Designing a minibinder against a staphylococcal VRR-NUC protein

The starting design is a 67-residue minibinder whose two helices lie against a VRR-NUC domain-containing protein from Staphylococcus. All the structures here are model-generated, and every effect on binding is predicted from them rather than measured.

Target sequence: MASESKTITKIDKNLKKDGRFYTNIHGSGMANKNGVFDYVTLDANGLFLGIEAKSSRGKVYPNQLRRCREIIEKGGRAVIAYPEAFDISAIDSHKVPKYNYIDEDTKLPKETLEIVLKGGETYGE

Starting binder: EEEEEEEAYVKFSSASLKKMRKFLRTLQRLERKFEGDDGDSEASKEIIEILLIAIAAAKRALKKMKQ

In silico complex, binder last:
């Protein structure tokens, strides 16, 4: 039973260890809670990378998936992060589990994964 | 660096101004793509808000790196 704050801690640890520039949107007093990502950064190749943090039991809702799709359609990347397995190196190497975007989340596993668009790549990489 | 206010912040371990400028430009380019495509959609407004918050944090961090 891991809280979302555990996921936030893992993301912070990973990004700091890697020396990565990032913005933590989570908990900002100015941020609208309707935000699509808790973290905004670049991957190792300079592509936009949004990271949404979930508790170990956290659900990914259809509107969050739609926001991931919109980022990817504009050439970015979107990752859903769970506390059990967050590894920025695996994300940079495109080795995290990939899940095709669909309008439902019934089969989305609760582990760190990347959303992708079927039949298309975000930047042809 | 620590923030006194409850604002979004950028963390970094490198003093590379070029990388920070690239981070900022990438955020700005993406934000403009959302504004240019449909500016007023509810979904785009949410993403634009996050991007503007991140852009503001990146600009603050860039100023500190140049000091």
């Amino acid at each position: 039973m891991a809280s979302e704050s555990k996921t936030i801690t893992k993301i912070d640890k990973n990004l700091k260890k890697d020396g990565r520039f990032y913005t933590n949107i989570h908990g900002s007093g100015m941020a609208n809670k309707n935000g699509v990502f808790d973290y905004v950064t670049l991957d190792a190749n300079g592509l936009f990378l949004g990271i949404e943090a979930k508790s170990s039991r956290g659900k990914v809702y259809p509107n969050q998936l739609r926001r991931c799709r919109e980022i990817i359609e504009k050439g970015g990347r979107a990752v859903i992060a769970y506390p059990e397995a967050f590894d920025i190196s695996a994300i940079d190497s495109h080795k995290v589990p990939k899940y095709n975007y669909i309008d439902e989340d019934t089969k989305l596993p609760k582990e760190t994964l990347e959303i992708v668009l079927k039949g298309g790549e975000t930047y042809g990489e | 660096e620590e923030e006194e206010e409850e604002e979004a912040y950028v963390k970094f371990s490198s003093a590379s101004l070029k990388k920070m400028r690239k981070f900022l430009r990438t955020l700005q380019r993406l934000e403009r793509k959302f504004e240019g495509d449909d500016g007023d959609s509810e979904a785009s407004k949410e993403i634009i808000e996050i991007l503007l918050i991140a852009i503001a944090a990146a600009k603050r961090a860039l100023k500190k790196m140049k000091q």

The binder's opening loop makes backbone hydrogen bonds with the target's Tyr22, Asn24, Ser28 and Gly29. Its first helix runs from the target's Phe21, across the strand residues Leu42 and Phe48, to Lys74. Its second helix meets the target's Thr23, Ile25, Val40, Arg67 and Ile71. Each mutant is compared with the baseline, the best design so far, and substitutions are always in the binder.

1. What happens if Ala54, which rests on the target's Thr23 and Val40 from the second helix, becomes Gln? Predicted affinity decreases, and the mutant has no reliable pose. A long polar side chain probably lacks room where a methyl group sat.

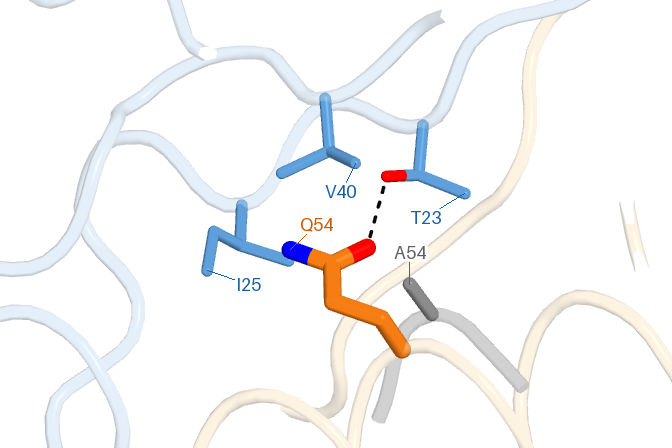
Ala54 to Gln near the target's Thr23, Ile25 and Val40, with the old side chain gray, the new one orange and target residues blue. The close-ups each come from a single predicted structure, whose polar contacts are dashed; the text follows the consensus of the predictions, so the two can differ.

2. How does the first helix take Lys22 to Leu with Phe34 to Asp? Lys22 only grazes the target's Leu42 and Gly46, while Phe34 lies against its Glu70, Ile71 and Lys74. The pair decreases predicted affinity, leaving the placement uncertain. Trading a ring for a negative charge near Glu70 is the likelier cause, though neither substitution is isolated.

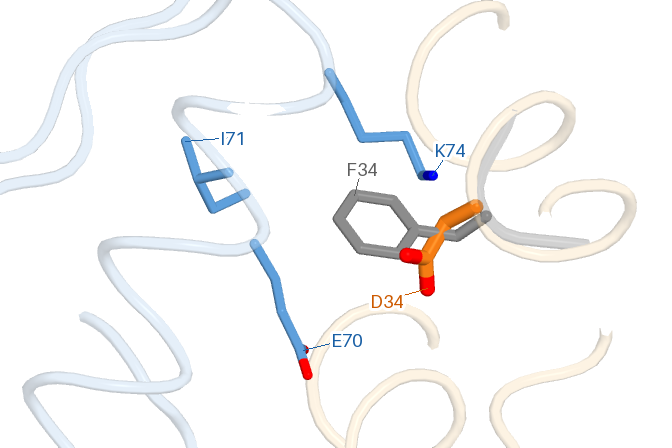
Phe34 to Asp, overlaid on the baseline's pose, with the target's Glu70, Ile71 and Lys74.

3. What about Ala43 to Ile, Glu46 to Ser and Ile47 to Glu in the second helix? Ala43 brushes the target's Glu70, Glu46 forms a salt bridge with its Arg67, and Ile47 packs against its Arg67 and Ile71. Predicted affinity decreases, and no dependable complex emerges. Removing the bridge's acid and charging a hydrophobic contact could both contribute.

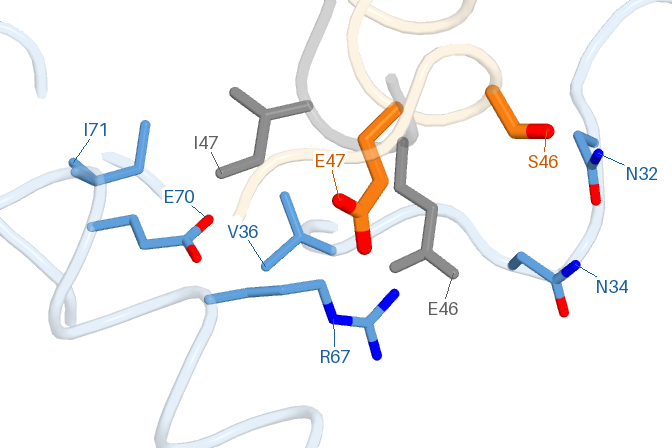
Ile47 to Glu and Glu46 to Ser, overlaid on the baseline's pose, near the target's Arg67, Glu70 and Ile71.

4. Suppose we combine Glu7 to Lys, Asp37 to Asn and Ser44 to Asp: what follows? Glu7 and Ser44 skim the target's Ser28 and Glu70 respectively, and Asp37, between the helices, pairs with its Lys74. The result is a decrease in predicted affinity, without a trustworthy pose. Neutral Asn cannot keep the salt bridge, and Asp44 may repel Glu70.

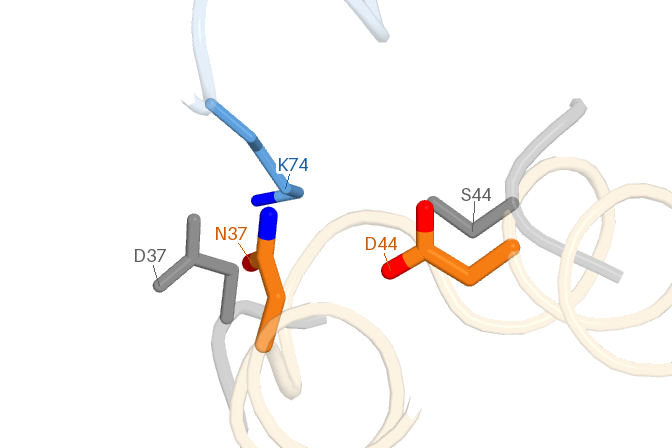
Asp37 to Asn and Ser44 to Asp, with the target's Lys74.

5. Where do Ala8 to Leu, Phe23 to Gln and Phe34 to Tyr take us? Ala8 hydrogen-bonds through its backbone to the target's Ser28, Phe23 covers the target's Tyr22, Val40, Thr41 and Leu42, and Phe34 meets its Glu70, Ile71 and Lys74. Predicted affinity is about unchanged, so the baseline stays. The binder shifts: Leu8 grazes the target's Ile25, Gln23 hydrogen-bonds to the backbone of its Phe21, and Tyr34 keeps only Lys74. New polar contacts, including a salt bridge from the binder's Lys19 to the target's Asp18, may offset lost packing.

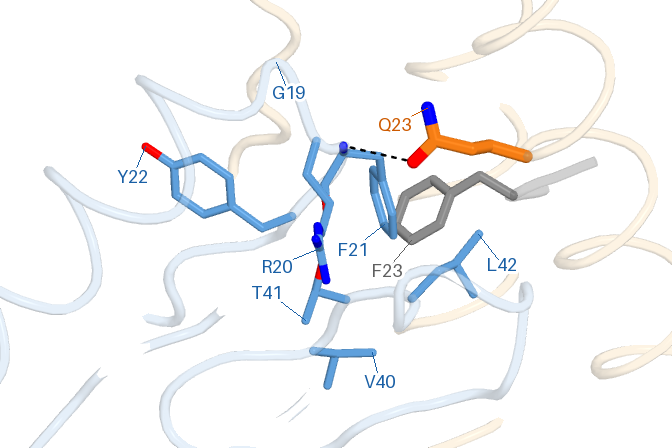
Phe23 to Gln among the target's Phe21, Tyr22, Val40, Thr41 and Leu42.

6. Does Glu6 to Asp matter, given that this loop residue bonds backbone to backbone with the target's Gly29? Predicted affinity holds roughly level, and the baseline is retained. Asp6 has no lasting contact, while the binder's Ala43 and Ile50 pick up the target's Arg66 and Val36. That loop bond appears dispensable.

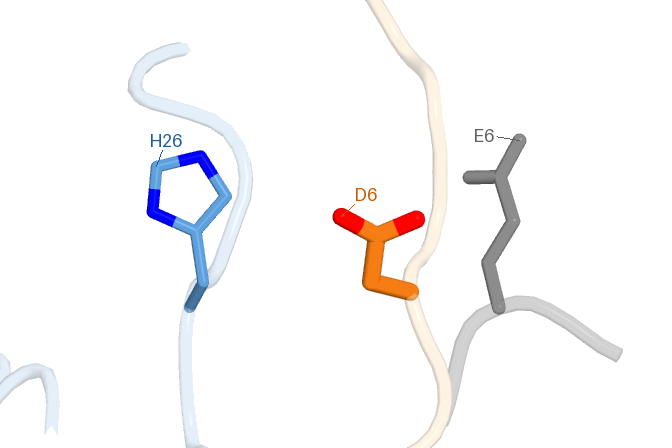
Glu6 to Asp, with the old binder overlaid on the new pose, near the target's His26.

7. What comes of Lys11 to Trp with Phe34 to Glu? Lys11 packs and backbone-bonds with the target's Tyr22, close to the like charge of its Lys16; Phe34 lies on the target's Glu70, Ile71 and Lys74. Predicted affinity decreases, and the model cannot place the binder reliably. Both acidic replacements at position 34 accompany a loss, suggesting a poor fit near Glu70, though bulky Trp may share the blame.

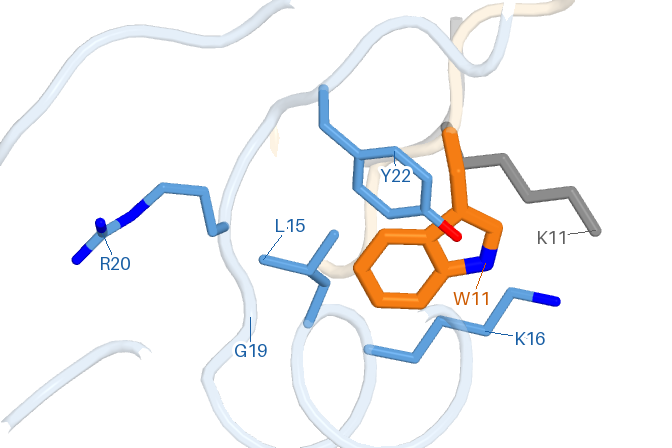
Lys11 to Trp near the target's Leu15, Lys16, Arg20 and Tyr22.

8. What does Ile47 to Lys do alone, at the contact with the target's Arg67 and Ile71? It decreases predicted affinity and leaves the pose unresolved. Lys brings a positive charge toward Arg67, but the mutant with Glu here also lost ground, so the simpler inference is that this position needs a hydrophobic side chain.

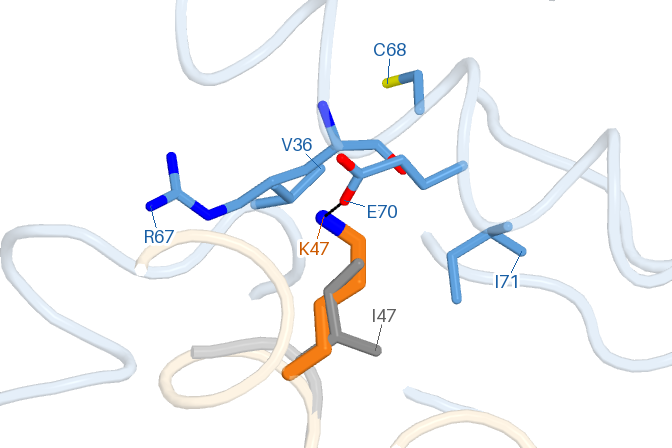
Ile47 to Lys beside the target's Val36, Arg67, Glu70 and Ile71.

9. How do Ser16 to Gly, Leu30 to Gln and Lys33 to Arg fare in the first helix? Ser16 brushes the target's Phe21, Leu30 packs on its Phe48, and Lys33 lies along its Lys74, hydrogen-bonding to that residue's backbone. Together they decrease predicted affinity, with no convincing pose. Gly can loosen a helix and polar Gln is a poor partner for Phe48, but the effects cannot be separated.

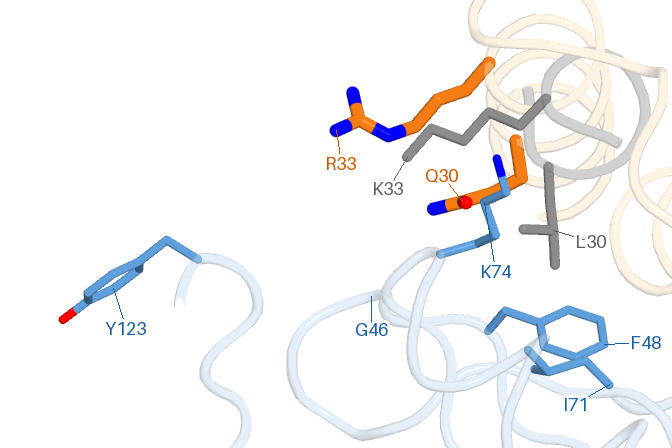
Leu30 to Gln and Lys33 to Arg near the target's Phe48, Ile71 and Lys74.

10. And Phe12 to Leu, Lys33 to Trp and Glu46 to Asn? The original residues engage the target's Phe21, Lys74 and Arg67, in that order. Predicted affinity decreases, and the binding geometry is uncertain. Trp cannot reproduce the reach of Lys's amino group, and Asn cannot form a salt bridge; either may matter.

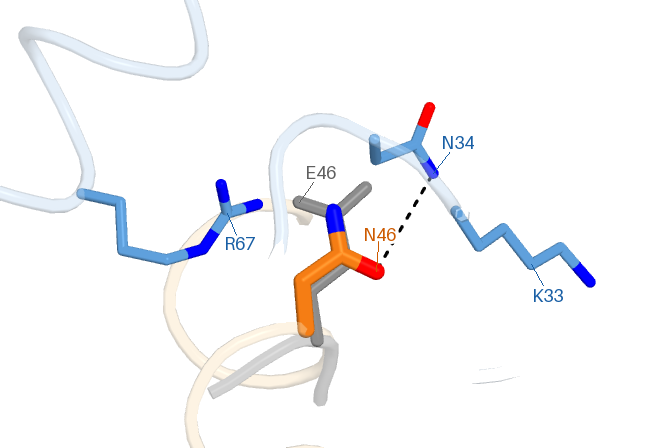
Glu46 to Asn near the target's Lys33, Asn34 and Arg67.

11. What if Ile50, which touches the target's Ile25 and Gly35 from the second helix, becomes Met? Predicted affinity increases, and this mutant becomes the baseline. Met50 keeps the target's Ile25 and reaches its Val36, Phe37, Val40 and Phe48, while the binder's Glu49 gains the target's Met30. A longer, unbranched side chain seems to fill this hydrophobic pocket more fully.

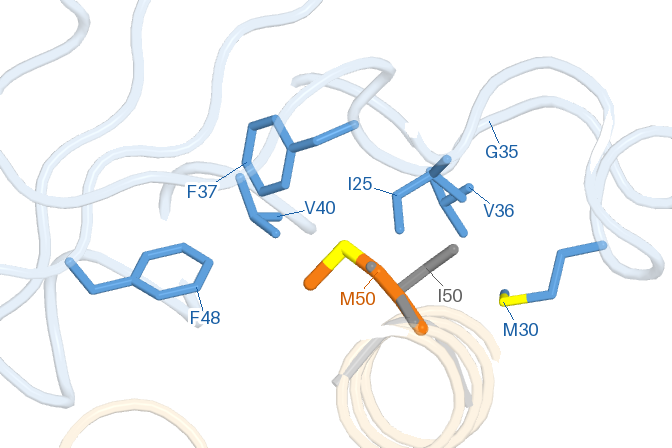
Ile50 to Met among the target's Ile25, Val36, Phe37, Val40 and Phe48.

12. What is the effect of Lys22 to Thr with Met50 to Tyr? Lys22 skims the target's Leu42 and Gly46, and Met50 occupies the pocket just described. We see a decrease in predicted affinity. Thr22 makes no steady contact. Tyr50 hydrogen-bonds to the backbone of the target's Phe37 but misses its Val40 and Phe48, and the binder's Lys33 and Asp37 lose packing on its Lys74. The rigid ring may fit less well than flexible Met, although Thr could contribute.

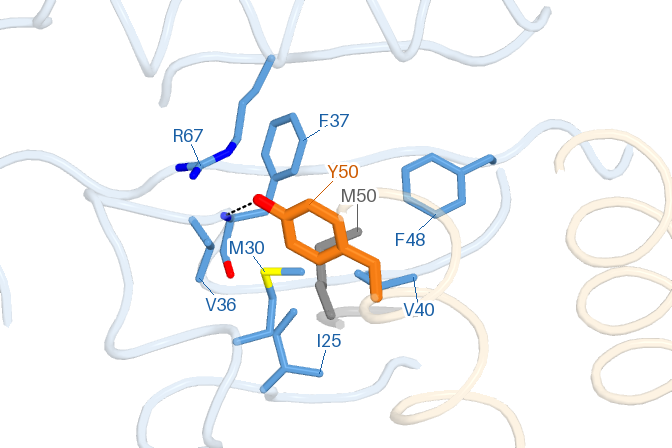
Met50 to Tyr with the target's Ile25, Val36, Phe37, Val40 and Phe48.

13. How about Lys11 to Arg, Phe34 to Tyr and Glu49 to Asp? Lys11 now bridges to the target's Asp12 as well as touching its Tyr22, Phe34 remains on its Glu70, Ile71 and Lys74, and Glu49 leans on its Met30. Predicted affinity decreases sharply, and no reliable pose remains. Each substitution is conservative, and Tyr34 was tolerated in mutant 5, so the contacts do not explain a loss this large.

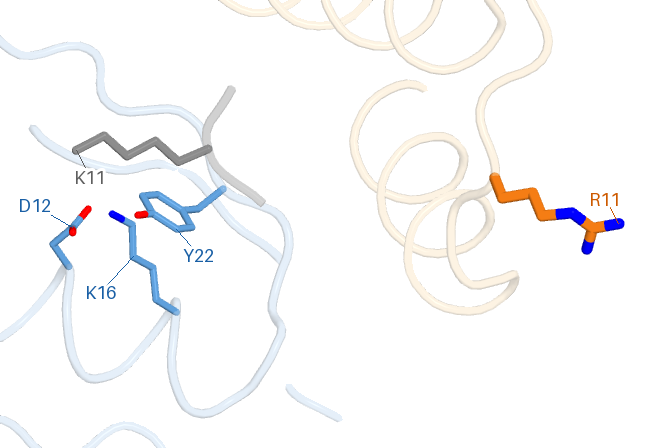
Lys11 to Arg, overlaid on the baseline's pose, near the target's Asp12, Lys16 and Tyr22.

14. What does Ser13 to Ala do, where the loop hydrogen-bonds to the backbone of the target's Lys16? There is little change in predicted affinity, and the baseline stands. Ala13 packs against Lys16 instead, and the binder's Ser41 and Ser44 lose hydrogen bonds to the target's Glu70. These bonds probably contribute little.

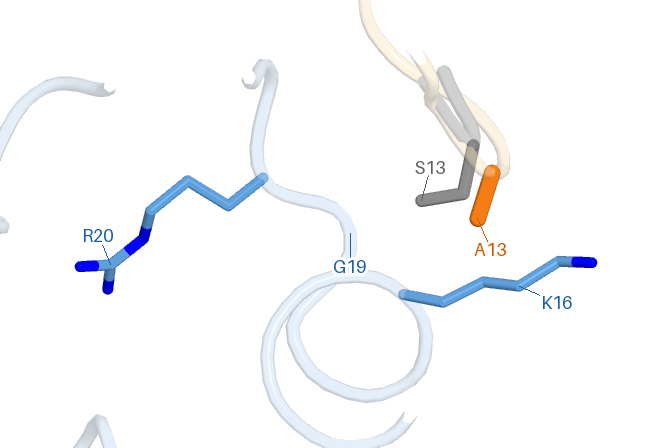
Ser13 to Ala near the target's Lys16, Gly19 and Arg20.

15. And Ser14 to Ala, at a light contact between the first helix and the target's Phe21? Predicted affinity stays much the same, as does the contact, and Ala is not carried forward. Either small side chain seems adequate here.

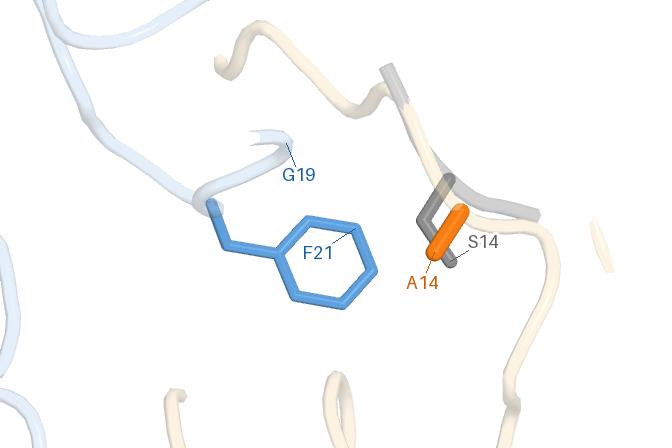
Ser14 to Ala beside the target's Gly19 and Phe21.

16. What follows from Phe12 to Leu with Glu49 to Ala, at contacts with the target's Phe21 and Met30 respectively? Predicted affinity is essentially unmoved, and we keep the baseline. Neither new residue holds a contact, so both positions look peripheral. This also suggests that mutant 10 suffered from its other substitutions.

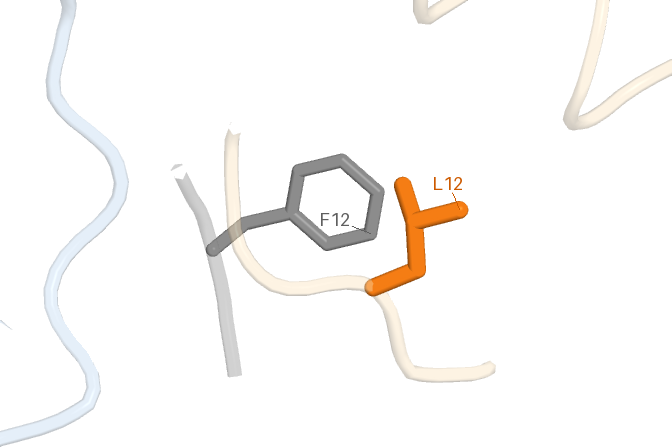
Phe12 to Leu, with the old binder overlaid on the new pose and no target residue near enough to draw.

17. What do Glu3 to Val, Ser16 to Phe and Leu30 to Met do together? Glu3 has no steady partner, Ser16 grazes the target's Phe21, and Leu30 now touches its Phe48 and Lys74. Predicted affinity increases, and all three enter the baseline. Val3 stays free, Phe16 packs against Phe21 as the binder's Phe12 lets go, and the binder's Met30 adds the target's Ile71. Fuller hydrophobic packing is a plausible reason, though no single substitution can take the credit.

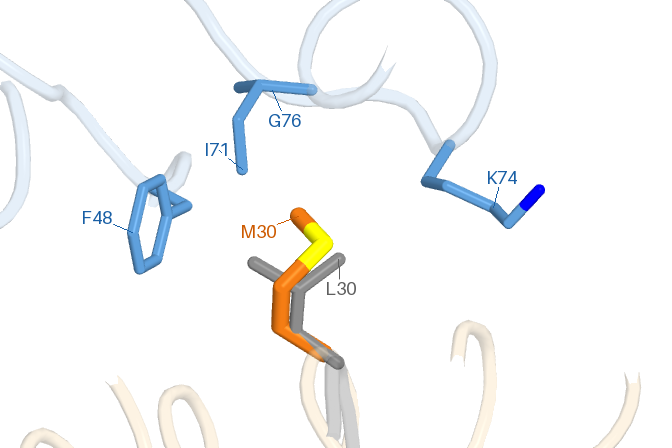
Leu30 to Met among the target's Phe48, Ile71 and Lys74.

18. What of Phe23 to Tyr with Ser41 to Pro? Phe23 now lies on the target's Phe21, Tyr22, Thr41 and Leu42, while Ser41, between the helices, has no lasting contact. An increase in predicted affinity carries both into the baseline. Tyr23 keeps the packing and adds hydrogen bonds to the target's Thr23, including its backbone, and to the backbone of its Val40. The hydroxyl probably helps, though Pro41, which makes no steady contact, might also help by stiffening the loop.

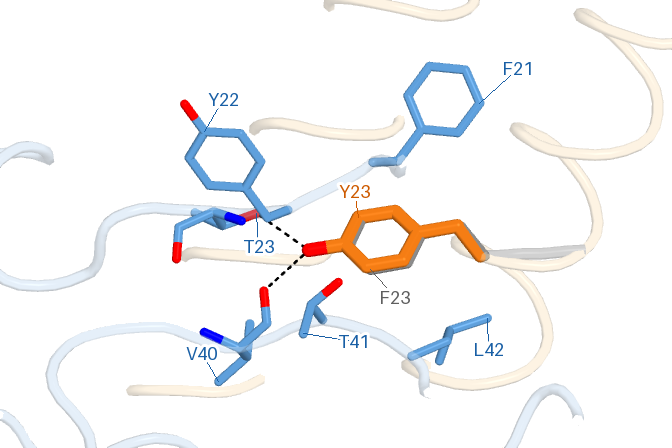
Phe23 to Tyr with the target's Phe21, Tyr22, Thr23, Val40, Thr41 and Leu42.

19. How does the design respond to Tyr9 to Gly with Leu27 to Phe? Tyr9 no longer has a steady partner, and Leu27, in the first helix, packs against the target's Phe48. Predicted affinity decreases steeply, and the pose becomes unreliable. The larger ring may crowd Phe48, although Gly could also unsettle the opening loop.

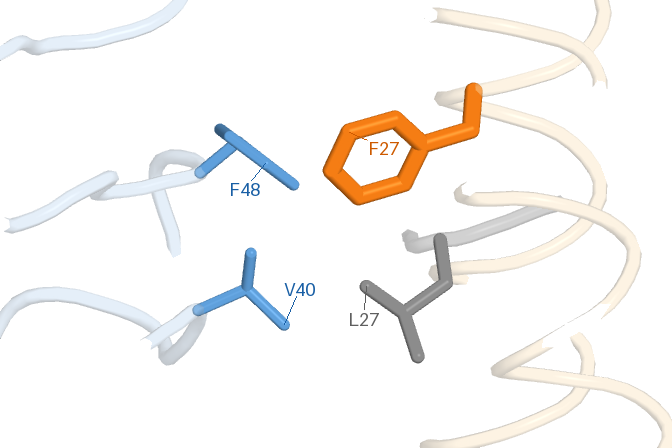
Leu27 to Phe, overlaid on the baseline's pose, near the target's Val40 and Phe48.

The best design is mutant 18, which carries Glu3 to Val, Ser16 to Phe, Phe23 to Tyr, Leu30 to Met, Ser41 to Pro and Ile50 to Met. Its predicted affinity is far above that of the start, and its interface is modelled with confidence.

Final binder: EEVEEEEAYVKFSSAFLKKMRKYLRTLQRMERKFEGDDGDPEASKEIIEMLLIAIAAAKRALKKMKQ

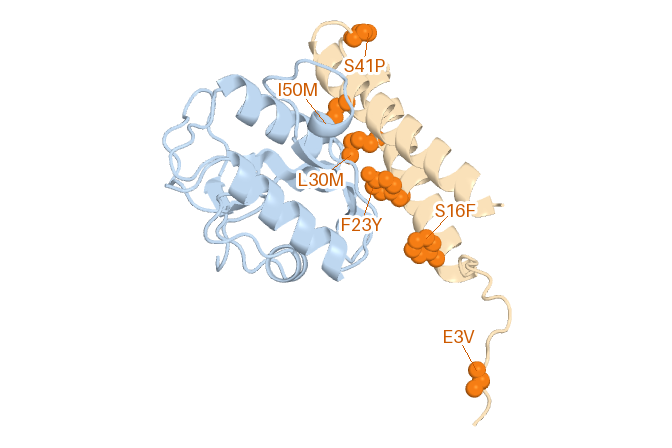
The final complex, with the target pale blue, the binder pale orange and side chains that differ from the start as orange spheres.

What does this target want? The predictions favor an interface carried by the two helices, with the opening loop making no steady contact in the final model. On the first helix, they favor Phe16 against the target's Phe21, and Tyr23 combining ring packing with hydrogen bonds to the target's Thr23 and Val40. The binder's Leu27, Met30 and Phe34 then give hydrophobic cover to the target's Phe48 and Ile71. On the second helix, they favor hydrophobic Ile47, flexible Met50 in the pocket around the target's Ile25, Val36, Phe37 and Val40, and small Ala54. At the edges, the binder's Lys33 and Glu46 supply polar links to the target's Lys74 and Arg67.

The clearest things to avoid, each tested alone, are Lys at binder position 47 and Gln at 54. Mutants with several substitutions also argue, less firmly, against acids at 34 or 47, a polar residue at 30, aromatic rings at 27 or 50, and replacing Lys33 or Glu46.